The target is a bacterial proline racemase.

Target sequence: MRWKRMLQVVECHAEGEMGKVIVGGVGPVPGETMFDKKLHLERHMDDIRKMVLFEPRGAPWHNANIILPSNNPAAAMGYVILESTEYPAMSGSNTMCVATVLLETGILPMQEPVTELTLEAPAGLIRVRCECSNGKVTASNL

Starting binder: MLFLLDYDDETYVVKKLERNDDGTVTMYLSRYGEDDEPIALVFERVGDRWVQVDDDEIDSENLNEFLDWALENYDN

All structures and binding outcomes here are computer predictions, and none has been measured.

## Variant 1

If E34Y and Q52E were made in the starting binder, binding would probably improve. The start has no reliable docked position, so there are no old contacts to compare. Now the binder's E52, on its fifth strand, hydrogen-bonds to target W3, while its Y34, in a loop, makes no lasting contact. A carboxylate is a good partner for tryptophan's NH, which may explain the gain, although neither swap is tested alone. This variant becomes the template, the best design so far, on which the next swaps are made.

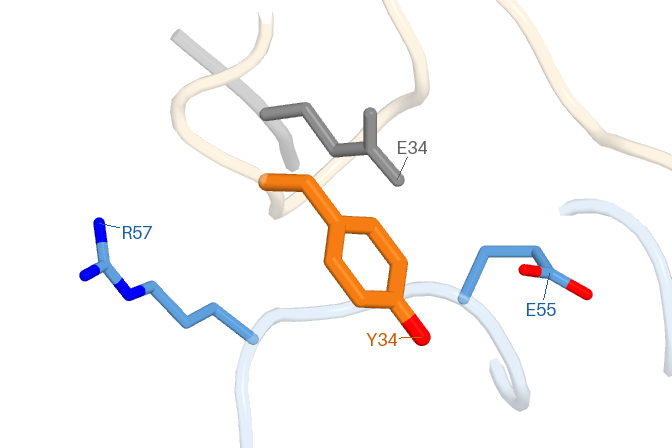
E34Y near target E55 and R57, with the old side chain in gray, the new one in orange and target residues in blue. The close-ups each come from a single predicted structure, whose polar contacts are dashed; the discussion ignores those that don't recur across predictions.

## Variant 2

My read on F3V, D9Y and E10F is a probable large loss of affinity. In the template, first-strand F3 rests against target Q8, loop residue D9 forms a salt bridge with target K4, and E10 has no stable partner. The variant no longer docks convincingly. Valine offers less surface than phenylalanine and tyrosine cannot replace a negative charge, so either swap could be responsible. The template stays.

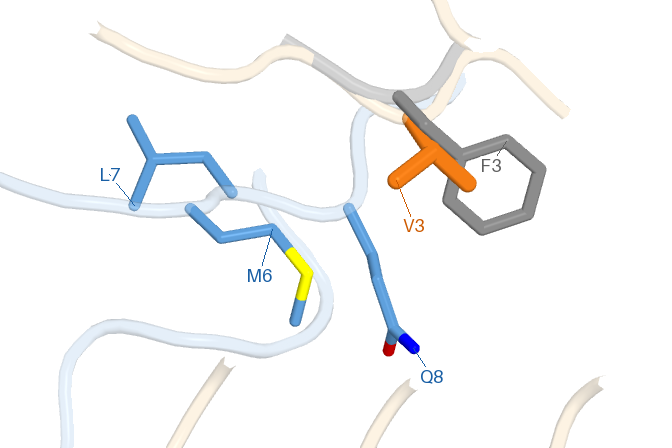
F3V beside target M6, L7 and Q8.

## Variant 3

With L2R, D6E and D9A, the interface is likely worse than the template's. Binder L2 and D6 pair their backbones with a target strand, L2 at V9 and D6 at K4 and R5. They also lie against target E11 and against target K4 and M51, respectively. No dependable binding position survives the swaps. Alanine cannot keep D9's salt bridge, and the two longer side chains may disturb the paired strand. None is kept.

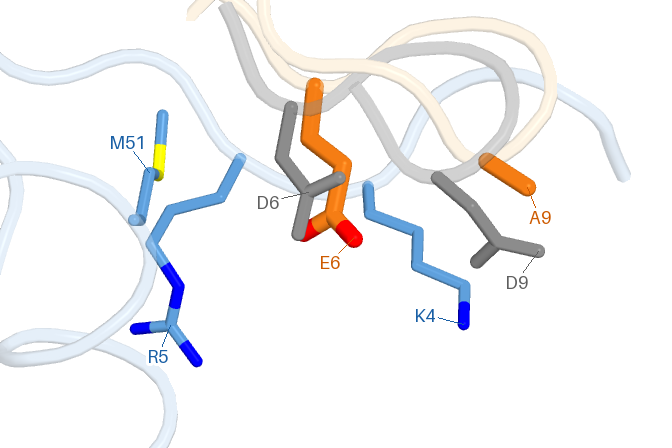
D6E and D9A with target K4, R5 and M51.

## Variant 4

Making E10D and D35E would probably leave binding about the same. Neither binder position, in the second strand and a loop respectively, holds a steady contact beforehand. Afterward D10 just grazes target P56, and E35 still has no partner. Trading one acid for another at the margins seems to matter little, and the template is unchanged.

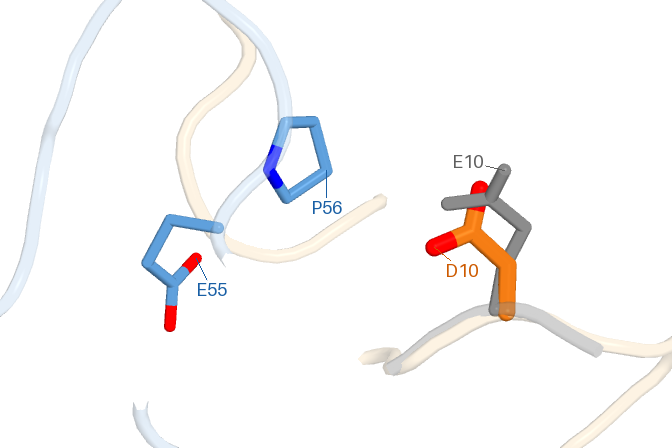
E10D near target E55 and P56.

## Variant 5

For M1W, Y32N and E52L, I expect a steep drop in affinity. The binder's M1 sits against target Q8, V10 and V23. Its loop residue Y32 hydrogen-bonds to target E11 and K20, and its E52 to target W3. The variant cannot be placed reliably. Tryptophan may be too bulky, asparagine has less reach than tyrosine, and leucine's side chain cannot hydrogen-bond. Their separate effects are unknown, and all are dropped.

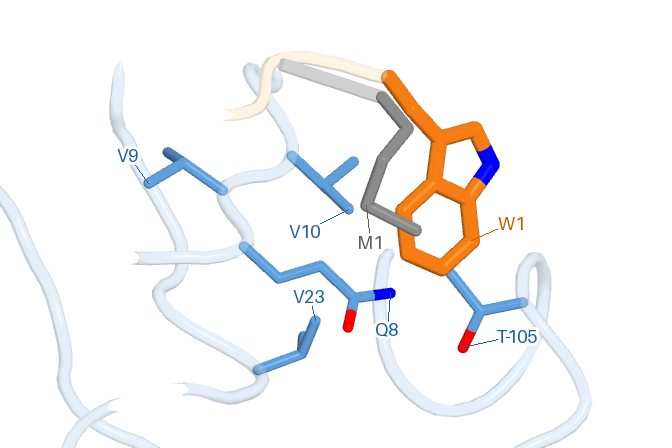
M1W among target Q8, V9, V10, V23 and T105.

## Variant 6

The interface with Y7R, L41F and I58P is likely better than the template's. All three old residues touch target W3. On the binder's first strand, R7 keeps that contact and adds target R2, despite their like charges. F41, on the fourth strand, stays against the tryptophan, while loop residue P58 only brushes target M1 and R2.

Elsewhere, binder D8 gains a salt bridge with target R2, and binder M27 reaches target W3. The new charge pair and an aromatic neighbor for the tryptophan may outweigh the repulsion. All three swaps enter the template.

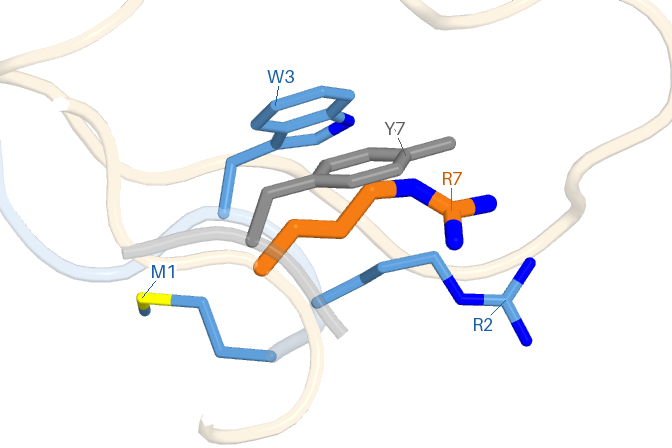
Y7R beside target M1, R2 and W3.

## Variant 7

If R7Y, M27A and Y34E were made, binding would probably be badly compromised. In the template, R7 lies against target R2 and W3, third-strand M27 against target W3, and Y34 now against target R57. The variant has no trustworthy docked position. Earlier designs dock with tyrosine at position 7, so suspicion falls more on the shortened side chain at 27 or the lost ring at 34. The template stays.

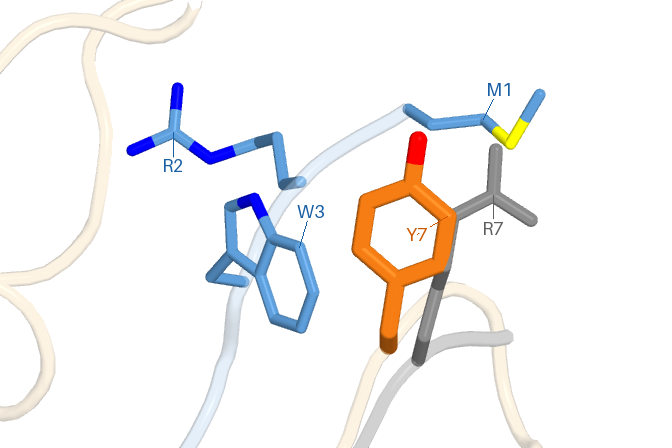
R7Y with target M1, R2 and W3.

## Variant 8

My read on L2R, L4V and L29I is that affinity probably falls sharply. Binder L2 and L4 pair backbones with target V9 and L7, and L4's side chain covers target V9. Binder L29, on the third strand, touches target W3. Docking becomes uncertain. Valine and isoleucine branch closer to the backbone than leucine and may fit these places poorly, though L2R appears in both this setback and variant 3. The swaps are discarded.

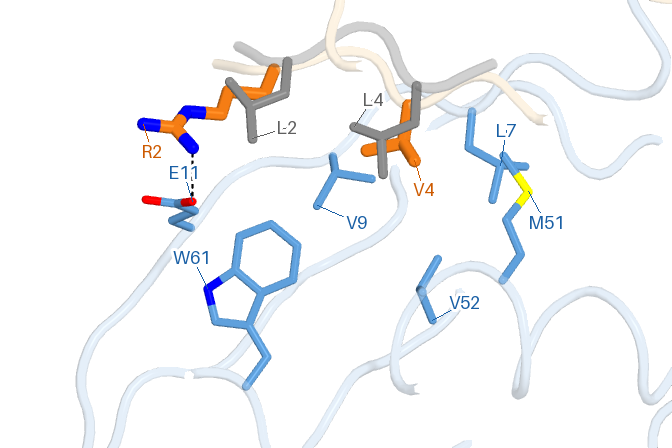
L4V and L2R with target L7, V9, E11, M51, V52 and W61.

## Variant 9

With L2K and E10L, the interface is likely on a par with the template's. Binder K2 keeps leucine's backbone bond to target V9 and its contact with target E11, adding a salt bridge to the latter. Position 10 remains without a partner, and binder E57 picks up target R2.

An exposed salt bridge often gains little, because both charges must give up water. The result also suggests that positive charge alone does not explain the setbacks involving L2R. The template is retained.

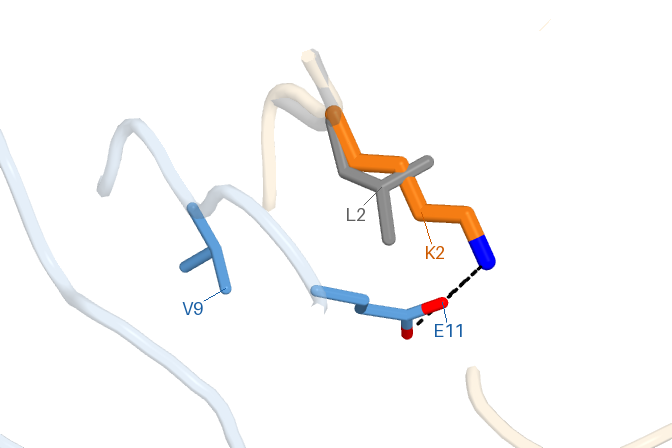
L2K beside target V9 and E11.

## Variant 10

Making L4A, E52S and D59S would probably weaken binding. In the template, L4 covers target V9, E52 hydrogen-bonds to target W3, and loop residue D59 leans on that same tryptophan. No convincing complex emerges with the swaps. Each shortens a contacting side chain, so lost reach is a reasonable explanation, and none is carried forward.

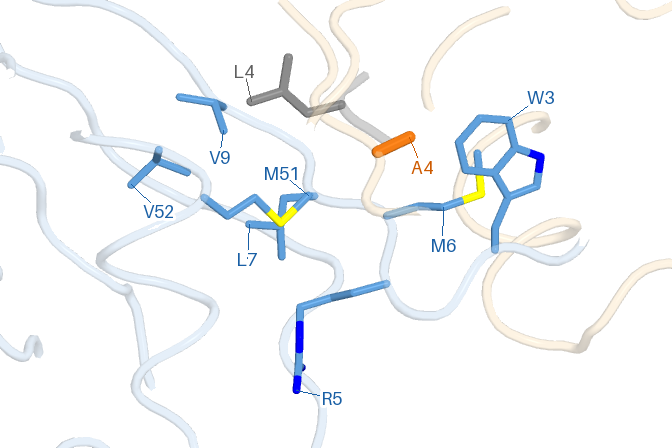
L4A with target W3, R5, M6, L7, V9, M51 and V52.

## Variant 11

For F3Y, E57D and S60F, I predict a gain in affinity. Binder S60, in the loop before the helix, touches target M1 and K4 and hydrogen-bonds to the backbone of target W3 and K4. F60 gives up those bonds but spreads across target W3, K4, R5 and M6.

Meanwhile, binder position 3 keeps target Q8 and loses M6, and position 57 loses its faint contacts. The broad cover from the new phenylalanine is the likeliest benefit, though it is not isolated. This becomes the template.

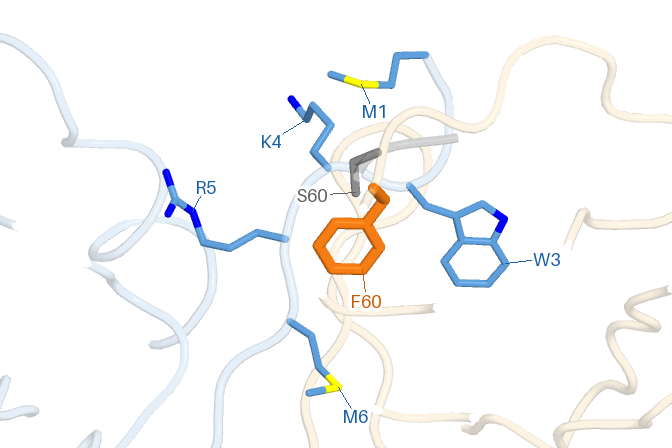
S60F with target M1, W3, K4, R5 and M6.

## Variant 12

The interface with D36E, D59L and L71D is likely far better than the template's. Binder positions 36, in a loop, and 71, in the helix, make no steady contact before or after. Position 59 shifts from target M1 to W3, where leucine offers a nonpolar surface to the ring.

Binder Y32 gains a hydrogen bond to target K20, and binder N62 one to the backbone of target M6, while binder M27 leaves the tryptophan. Better burial of that ring may help, but indirect effects of the other swaps remain possible. All three join the template.

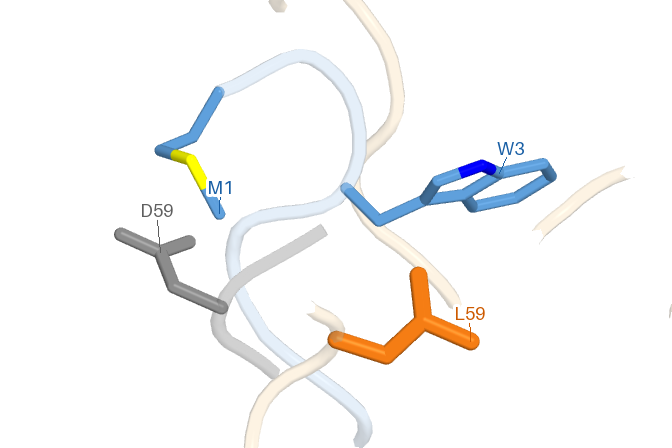
D59L beside target M1 and W3.

## Variant 13

If L2T, R7D and F60S were made, binding would probably suffer greatly. Binder position 2 loses its backbone bond to target V9 and its contact with E11, touching target M6 instead. S60 keeps none of the phenylalanine's contacts. Binder D7 does form a salt bridge with target R2, but binder D8 loses its backbone bond to that residue, and binder D6 its bond to target K4.

The strand pairing appears to slip, and a better charge match does not rescue the variant. The template stays.

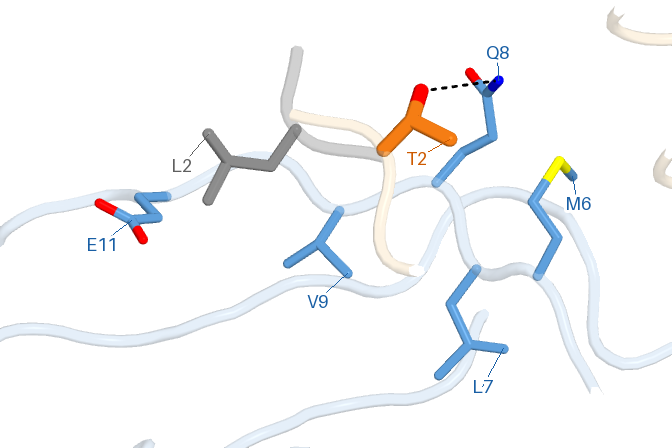
L2T near target M6, L7, Q8, V9 and E11.

## Variant 14

My read on R7N, D8S and L63I is a probable heavy loss of affinity. Binder N7 touches target M1 and W3 but no longer R2. Binder S8 loses the aspartate's salt bridge and backbone bond to target R2, and only skims K4. In the binder's helix, position 63 stays against target W3.

Letting go of target R2 plausibly costs more than relieving the repulsion gains. Binder D6, Y32 and E52 also lose packing, despite a few new contacts elsewhere. The swaps are dropped.

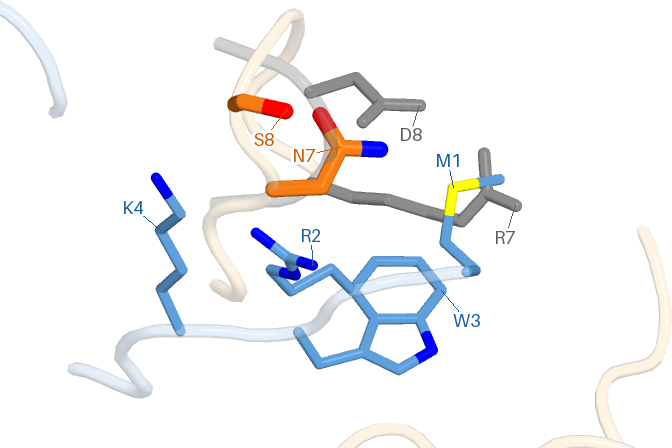
R7N and D8S with target M1, R2, W3 and K4.

## Variant 15

With M1F, D6N and Y32K, the interface is likely much worse than the template's. Binder F1 and N6 keep their predecessors' contacts, and N6 removes a like-charge pairing with target D47. Binder K32 abandons tyrosine's hydrogen bonds to target E11 and K20, instead bonding to the backbone of target V52 and F54 and forming a salt bridge with E55. Binder T11 loses its bond to the backbone of target M51.

The new bonds may be poor substitutes for the old, though the other two swaps could also contribute. Nothing is kept.

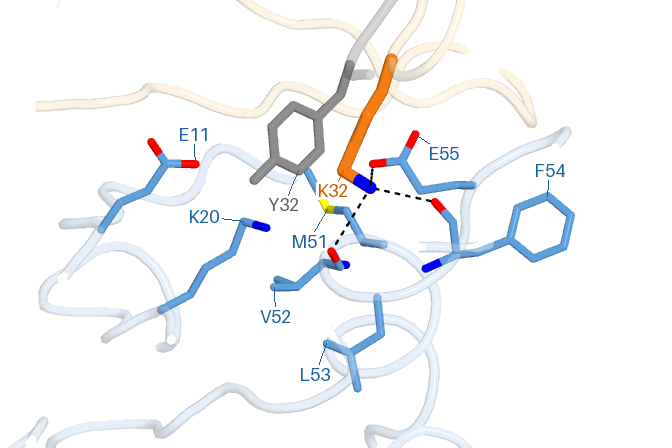
Y32K with target E11, K20, M51, V52, L53, F54 and E55.

## Variant 16

Making D6T and L59M would probably weaken binding severely. Binder T6 preserves the backbone pairing and the contact with target M51, but no longer rests on target K4. M59, like leucine, touches target W3. Binder N62 loses its bond to target M6, while binder D55 gains a salt bridge with target R2.

These modest changes do not fully explain so large a drop. Still, every replacement of D6 occurs in a losing variant, hinting that both its length and its charge matter. The template stays.

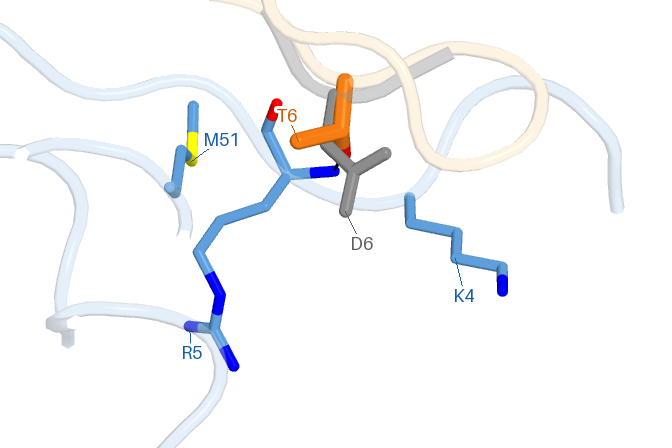
D6T beside target K4, R5 and M51.

## Variant 17

For L5F, D55W and L63V, I expect much lower affinity. First-strand F5 keeps leucine's contacts with target W3 and M6. Loop residue W55 lies against target R2, which the aspartate only grazes, and V63 adds target R5 to its contact with W3.

However, binder F60 loses target W3 and M6, and binder Y32 its hydrogen bond to target K20, while binder N62 gains one to the backbone of target G25. Reshaping this cluster may push F60 aside. The swaps are not kept.

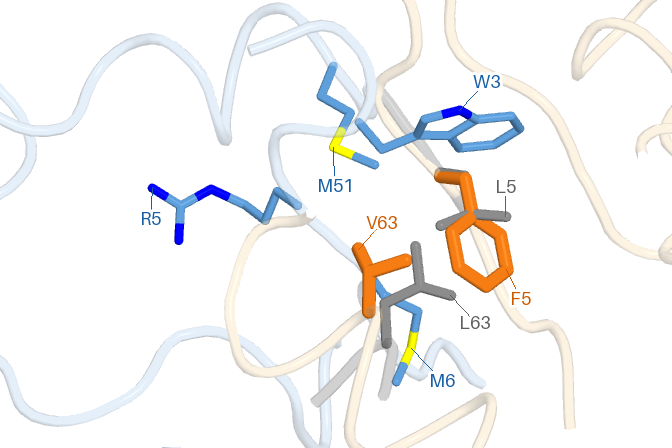
L5F and L63V with target W3, R5, M6 and M51.

## What the target favors

The best design is variant 12, predicted to bind far better than the start and with a confidently modelled interface. It carries F3Y, Y7R, E34Y, D36E, L41F, Q52E, E57D, I58P, D59L, S60F and L71D.

Final binder: MLYLLDRDDETYVVKKLERNDDGTVTMYLSRYGYDEEPIAFVFERVGDRWVEVDDDDPLFENLNEFLDWADENYDN

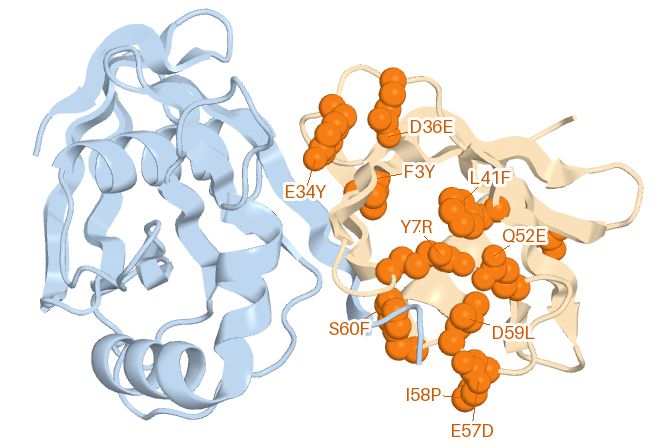
The final complex, with the target in pale blue, the binder in pale orange and side chains that differ from the start as orange spheres.

The predictions favor a binder that pairs its first strand with the target's N-terminal stretch, through backbone bonds from binder L2, L4, D6 and D8. Along that strand, they favor an aromatic ring at 3 against target Q8 and leucine at 4 over target V9, with methionine at 1 by target V10 and V23.

They also favor enclosing target W3 with nonpolar binder residues L5, L29, F41, F43, L59, F60 and L63, with E52 supplying a hydrogen bond. Around that core, the preferred binder has aspartates at 8 and 9 for target R2 and K4, another at 6, and tyrosine at 32 for target E11 and K20. Binder position 10 tolerates both aspartate and leucine, and position 2 accepts lysine.

Since swaps come in groups, each individual preference is an inference. Taken together, the predictions argue against shrinking the core side chains, exchanging its leucines for bulkier or differently branched residues, and giving up strand pairing or established hydrogen bonds for a new salt bridge.